User: A phenylalanine on a target loop, ringed by binder side chains, marks this site. The target is Binder of sperm protein homolog 1-like, from Eutheria, and the binder is a nanobody.

Target: MAWHWGLLLAWVCLLHSAVALLEEETITHFPEIRDGECVFPFYYKNGTHYDCIKGKAKHKWCSLNETYKGYWKYCAREDFASCVFPFWYRRLIYWECTDDGNAFGRKWCSLTQNFNKDRVWKYC

Starting nanobody: QLQLVESGGGLVQAGGSLRLSCTASGSTDRIGWFRQGPGKEREFVAYINSLDGSTYYADSVKGRFTISRDNAKNTLYLQMNSLKSEDTAVYYCAREDRYDPGSTVWGKGTRVTVSS

Modelled complex:
């Protein structure tokens, strides 16, 4: 009856090895960008960018360095810049998207806490 | 100095047509028309996105008004057909400020009067 216990231990070891191989396989399929995240702001072509940009690319992308050094990725949904709350605009503090002053009624938000200084924003 | 200058307003009979023009210096990425009738608040009329040419109209003018742009002349147009008395207003050209979404650049307006 010792045979059944030996086979169970061997089977658990085989499963452990399979999980390790799957983790290794996942790691190796990202050789050129595997450790990179979007860096905001980033400097590219004489401009500072606080969100993903398109330029001549097929899709919107971001730099993986503060100064673009040839390392980049296409943006996933979570890579796009988010509103920063609260933000200072003129004499008020905003905790949500606002259409204040926008004649077209479009809501917007700041990408920094101090819009009065940094003047970077997006539509919501 | 950037300015928006409207022209082409005047007196026209109901059912008639009129074309407004707006000449701008500088960027016109997002630009449109608003109007203010007697005793009313200013209201949106039409918008054009200069980058992709997409347009949007208020329901009250849809099918009767056409917004267009001549990039060579940096001029925005509003073709107004089948005019009604309720179209009587001062028409304003407006654009979004690229660097401050809480600011709008307005023209001085051009008056349109539709008589019955």
């Amino acid at each position: 009856m010792a045979w059944h216990w030996g086979l169970l231990l061997a089977w658990v070891c085989l499963l452990h090895s399979a999980v390790a191989l799957l983790e290794e396989e996942t790691i190796t399929h990202f050789p050129e960008i595997r450790d990179g995240e979007c860096v905001f702001p980033f400097y590219y072509k004489n401009g500072t960018h606080y969100d993903c940009i398109k330029g001549k690319a097929k899709h919107k992308w971001c730099s993986l360095n503060e100064t673009y050094k040839g390392y980049w990725k296409y943006c996933a949904r979570e890579d796009f810049a988010s509103c920063v709350f609260p933000f200072w605009y003129r004499r008020l503090i905003y905790w949500e998207c606002t259409d204040d002053g926008n004649a077209f009624g479009r809501k917007w938000c700041s990408l920094t806490q101090n819009f009065n200084k940094d003047r970077v924003w997006k539509y919501c | 100095q950037l300015q928006l200058v409207e022209s082409g307003g005047g007196l026209v009979q109901a059912g008639g047509s009129l074309r407004l023009s707006c000449t701008a210096s500088g960027s016109t990425d997002r630009i449109g028309w608003f109007r203010q009738g007697p005793g009313k608040e200013r209201e949106f009329v039409a918008y054009i996105n200069s980058l992709d040419g997409s347009t949007y109209y208020a329901d009250s003018v849809k099918g009767r008004f056409t917004i267009s742009r001549d990039n060579a002349k940096n001029t925005l147009y509003l073709q107004m057909n089948s005019l009604k008395s309720e179209d009587t207003a001062v028409y304003y050209c407006a654009r979004e400020d690229r660097y401050d979404p809480g600011s709008t650049v307005w023209g001085k307006g051009t008056r349109v009067t539709v008589s019955s």

How do they meet?

Advisor: That phenylalanine is target F104, touched by binder F34, F44, Y47 and E96. Nearby, the binder loop carrying D100 and P101 meets target aromatics and arginines. Numbering is sequential along each chain, not an antibody scheme. All structures and binding changes here are computed predictions, not measurements. Each trial is compared with the reference, the best design so far.

User: Sort E96F with D100A into one of three bins: stronger binder, weaker binder, or no change.

Advisor: Weaker binder, by a large predicted margin. Binder E96 forms a salt bridge with target R106, and binder D100 with target R90 and R119. Without these acids the nanobody cannot be placed reliably. Lost charge pairing is a plausible cause, though neither mutation is isolated.

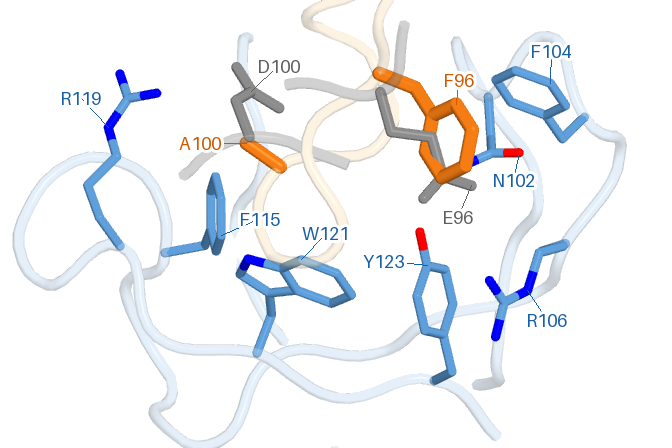
E96F and D100A on the earlier pose, with old side chains gray, new ones orange, and target residues including F104, R106 and R119 blue. In every panel, a dashed line is a polar contact in that particular model; the discussion ignores those that don't recur across predictions.

User: True or false: E96H with Y99L changes binding very little.

Advisor: False; predicted binding deteriorates. Binder H96 keeps the contact with target F104 and the hydrogen bond to Y123, and reaches W121, but the R106 salt bridge disappears, which may explain the decline. Binder position 99 only grazes the target either way, while binder D100 loses contact with target F115.

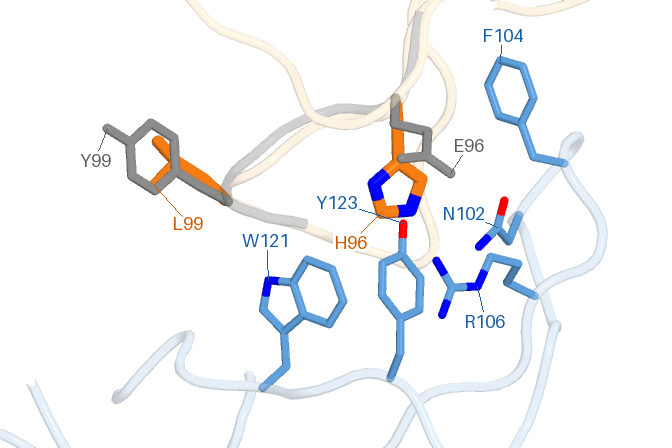
E96H and Y99L with target F104, R106, W121 and Y123.

User: After E96R and P101S, how well does this nanobody bind?

Advisor: Much less well than before, the prediction says, with no dependable pose. Arginine would put a positive charge near target R106. Serine gives up the proline ring that rests against target W108, F115 and W121. Either could be responsible.

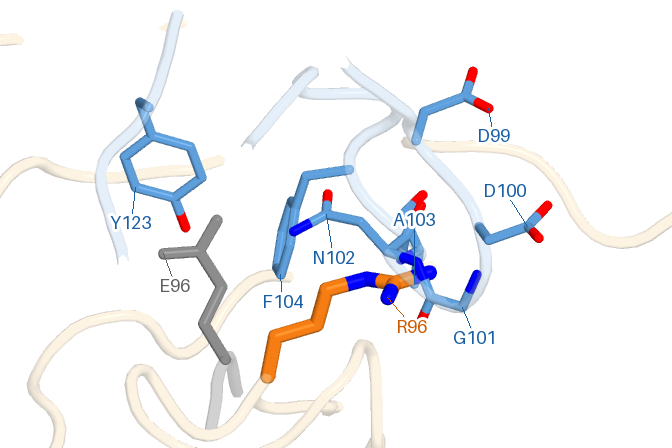
E96R on the earlier pose, near target N102, F104 and Y123.

User: I'm worried E96D with S103N might wreck binding. Should I be?

Advisor: No, the pair is predicted to enhance it and becomes the reference. Binder D96 is shorter but still acidic, and keeps the contacts with target F104, R106 and Y123. Binder N103 loses serine's hydrogen bond to target R90 and only brushes the surface. These contacts don't explain the gain.

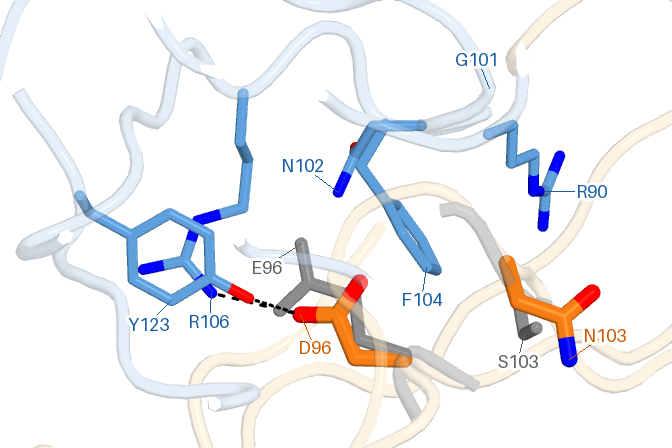
E96D and S103N near target R90, F104 and R106, with the old binder laid onto the new pose.

User: Which better describes Y47W with D96Y: stronger than the reference, or weaker?

Advisor: Far weaker in the prediction, with no trustworthy placement. In the reference, both binder positions touch target F104, and D96 pairs with target R106. Larger rings may crowd the phenylalanine, and the acid is gone too.

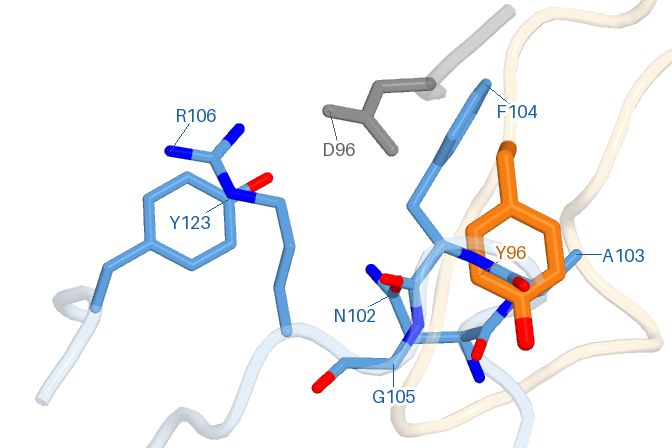
D96Y on the earlier pose, beside target F104, R106 and Y123.

User: Where does Y47F with L51F belong: stronger, weaker, or no change?

Advisor: Weaker, as modelled. Binder F47 still lies against target F104, but binder F51 loses leucine's hold on target Y44 and I53. Binder D52 also leaves target G55, although binder R98 gains a backbone hydrogen bond to target W121. The losses around position 51 may matter most, but the missing hydroxyl at 47 could contribute.

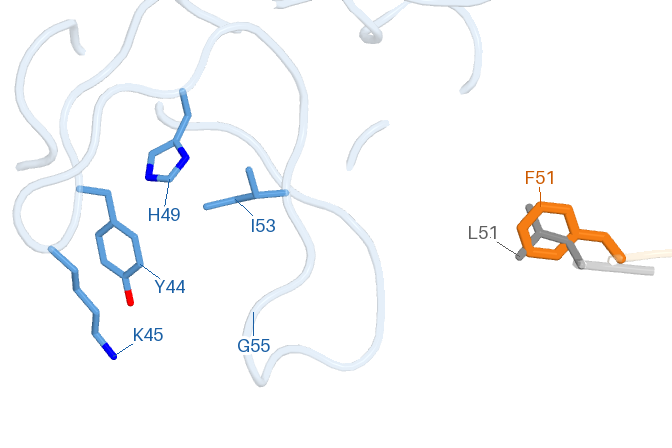
L51F with target Y44, I53 and G55.

User: True or false: G32E with R98S makes little difference.

Advisor: False; computed binding falls sharply. Binder E32 presses on target F104, which glycine only skims. Binder position 98 trades a hydrogen bond to target N46's backbone for one from its own backbone to target W121.

The pose shifts: binder R30, F34 and Y47 lose their packing against target R106, A103 and F104 respectively, while binder N103 and T104 gain contacts with target R90 and F104. Adding a side chain at 32 may displace the target loop.

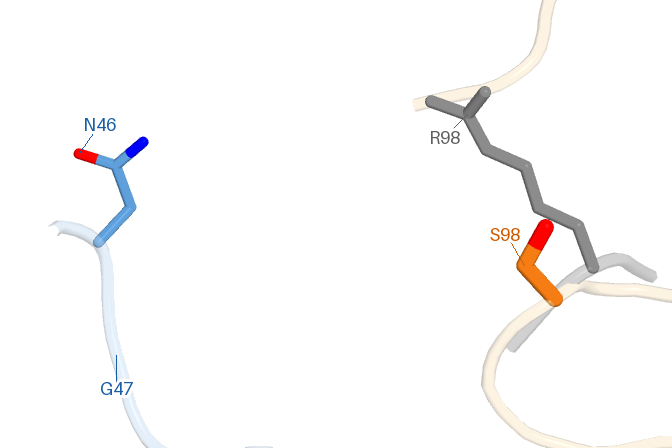
R98S with target N46 and G47.

User: How well does it bind after R30E and D96Y?

Advisor: It is expected to bind far less well, and its position is uncertain. Binder R30 touches target F104 and R106, so reversing its charge could ease repulsion from that arginine. But D96Y removes an existing salt bridge to the same residue, which may mask any benefit.

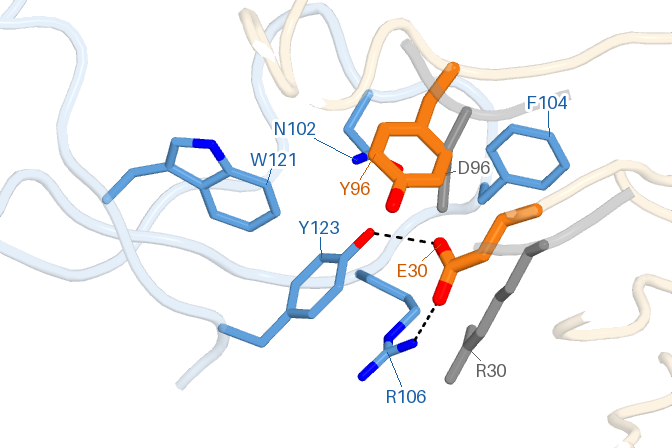
R30E and D96Y with target F104, R106 and Y123.

User: Should I worry that D96E with Y99S might spoil binding?

Advisor: No, predicted binding improves, and this becomes the reference, still carrying N103. Restored binder E96 keeps the contacts with target F104, R106 and Y123 and adds a hydrogen bond to N102. Binder S99 makes a backbone hydrogen bond to target R119, which tyrosine merely grazes. Binder D29 also gains a hydrogen bond to target Y123, and binder R98 to target T48 and W121. The loop may sit better, though neither mutation can take sole credit.

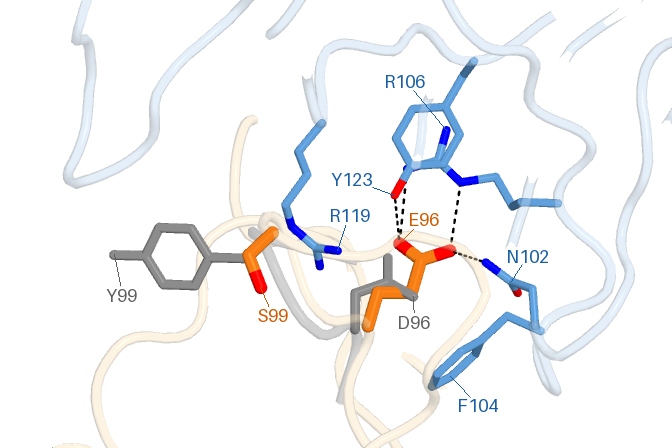
D96E and Y99S with target N102, R106 and R119.

User: Is the T28Y and P101S variant a stronger binder or a weaker one?

Advisor: A much weaker one by prediction, without a settled pose. Binder T28 has no consistent target contact, whereas binder P101 nestles among target W108, F115 and W121. Losing proline's packing and stiffness is the likelier cause.

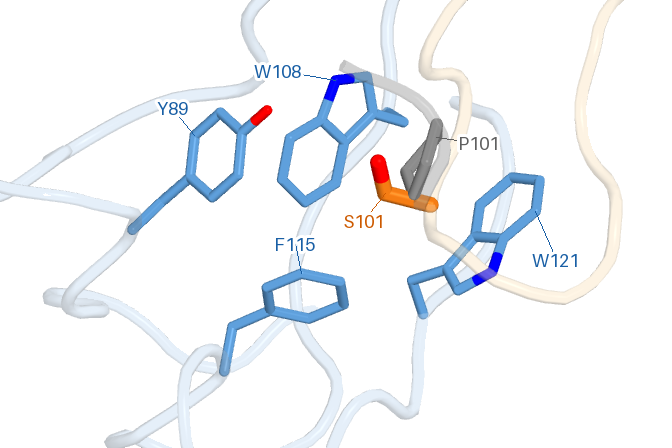
P101S with target Y89, W108, F115 and W121.

User: Sort S50Y: stronger binder, weaker binder, or no change.

Advisor: Stronger binder, as predicted, and it becomes the reference. Binder S50 makes no lasting contact, while tyrosine reaches target K45 and N46. As the only mutation it earns the credit, probably because its ring covers surface that serine cannot reach.

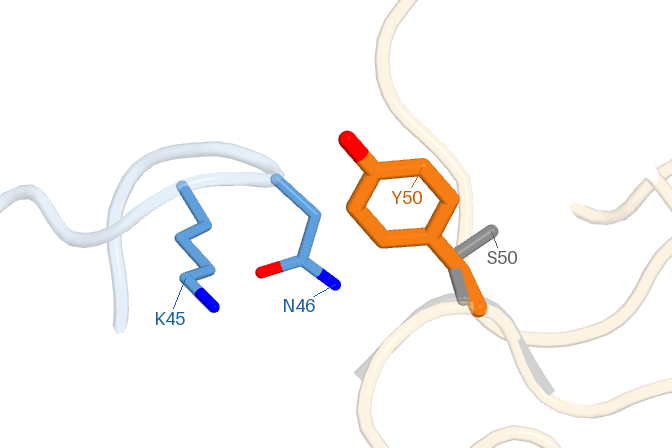
S50Y with target K45 and N46.

User: True or false: on this reference, E96R with P101S changes binding very little.

Advisor: False; modelled binding again deteriorates greatly, and no reliable pose emerges. The intervening gains apparently cannot make up for removing both the acid facing target R106 and the proline facing the target aromatics.

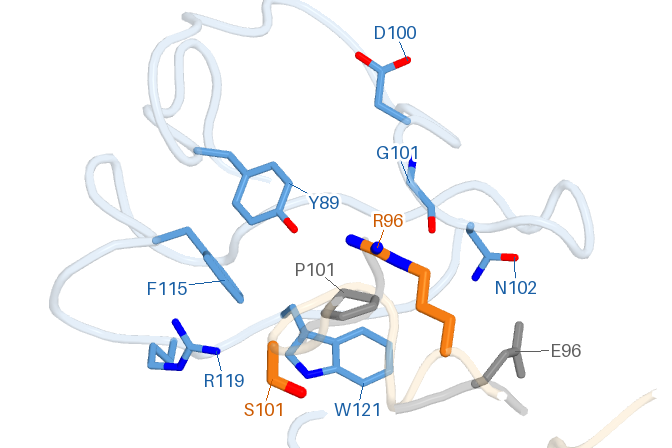
E96R and P101S on the earlier pose, near target N102, F115 and W121.

User: After P101F alone, how well does it bind?

Advisor: Far less well, according to the prediction, with no clear placement. This trial isolates binder P101, which contacts target W108, F115 and W121 and makes a backbone hydrogen bond to target N102. Phenylalanine is also hydrophobic, so proline's compact shape or backbone constraint seems to be what counts.

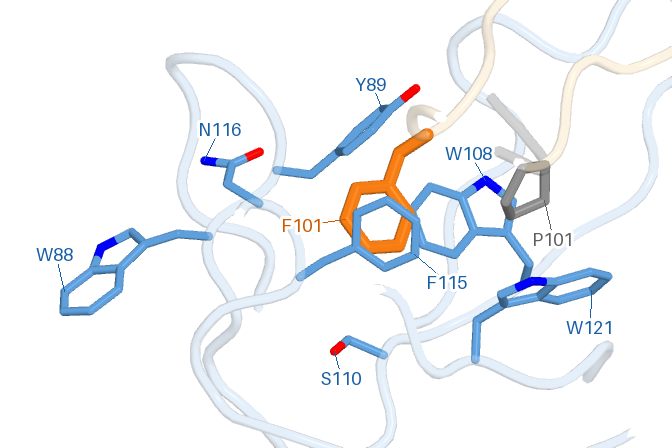
P101F on the earlier pose, among target W108, F115 and W121.

User: I'm worried about G32R with P101D. Should I be?

Advisor: Yes, binding is predicted to worsen greatly, and the pose is unresolved. Arginine adds bulk where binder G32 lies just beside target F104, and aspartate puts a charge where proline meets aromatic rings. Both could be poor fits.

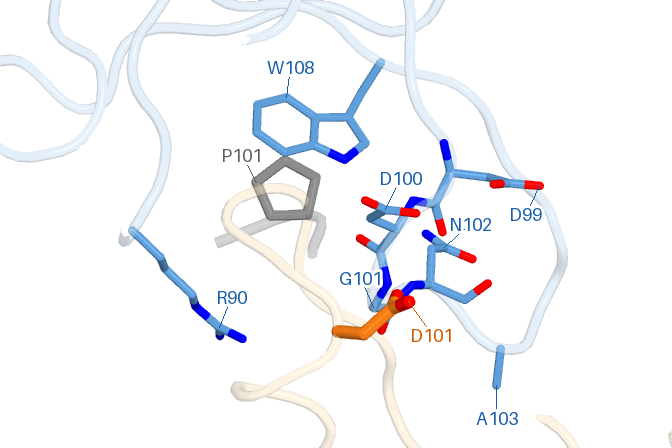
P101D on the earlier pose, near target R90, N102 and W108.

User: Which describes S27N with R95W better: stronger or weaker?

Advisor: Much weaker, as computed. Binder N27 loses serine's hydrogen bond to the backbone of target N46. Binder position 95 hardly reaches target F104 with either side chain, and binder D29 gains a salt bridge to target R106. The contacts don't account for so large a drop.

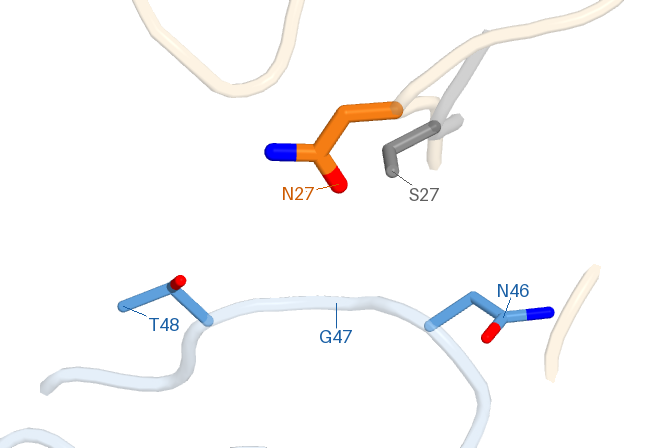
S27N with target N46, G47 and T48.

User: Which bin takes D52Y: stronger, weaker, or no change?

Advisor: Weaker, with a large predicted loss. Binder D52 sits against target G55 and K56, while tyrosine finds no stable contact. Binder R98 also loses its hydrogen bond to target H49 and its packing against W121. A small acid may suit this lysine-bearing loop better than a bulky ring.

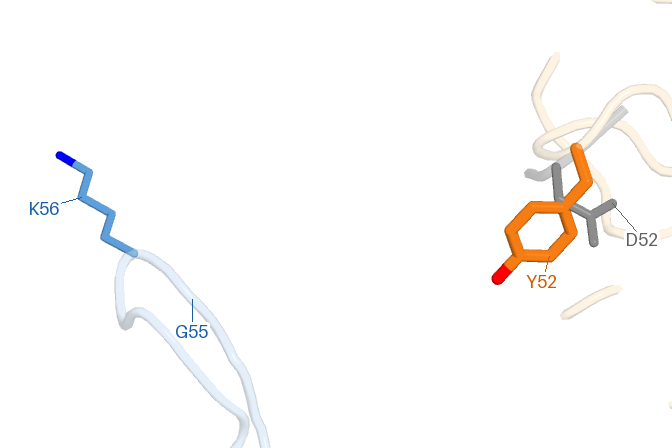
D52Y with target G55 and K56.

User: True or false: I31M with G32M leaves binding about the same.

Advisor: False; predicted binding drops steeply, with no credible pose. Both original binder residues only skim target F104. Crowding at 32 would fit all the substitutions tried there, although each comes with a second mutation.

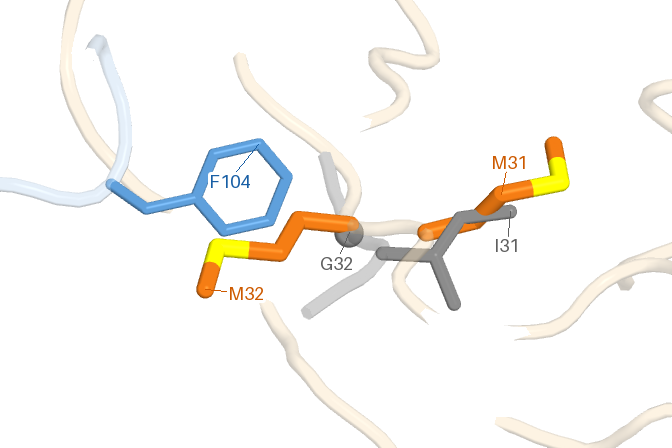
I31M and G32M with target F104.

User: Which design is best overall, and what does this target want?

Advisor: The best carries S50Y, Y99S and S103N. It has a confidently modelled interface and is predicted to bind far better than the start.

Its sequence: QLQLVESGGGLVQAGGSLRLSCTASGSTDRIGWFRQGPGKEREFVAYINYLDGSTYYADSVKGRFTISRDNAKNTLYLQMNSLKSEDTAVYYCAREDRSDPGNTVWGKGTRVTVSS

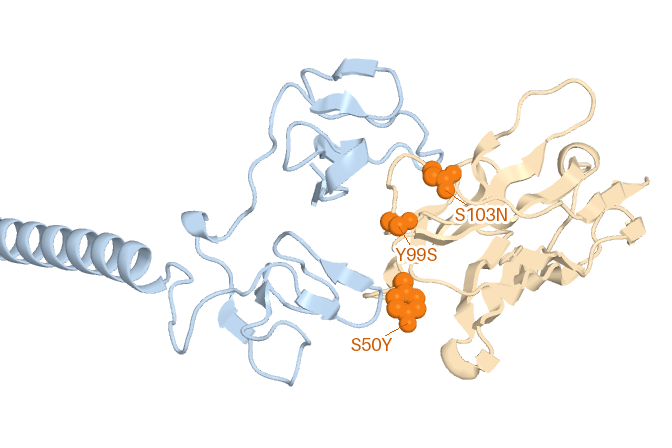
The whole final complex, target pale blue and binder pale orange, with the side chains that differ from the start as orange spheres.

The predictions favor binder aromatics F34 and Y47 around target F104, with an acid at binder 96 to pair with target R106. They favor proline at binder 101 against target W108, F115 and W121, beside an acid at binder 100 for target R90 and R119, though that acid is never changed alone.

Along the target stretch from Y44 to K56, they favor binder Y50, L51 and D52: a ring, an aliphatic side chain and a small acid. Binder S99 and N103 belong to favored pairs, so their separate value is unknown.

The predictions argue against removing the acid at binder 96, replacing P101, or putting a large ring at 52. Less directly, they disfavor adding a side chain at binder G32 or an aromatic at 51.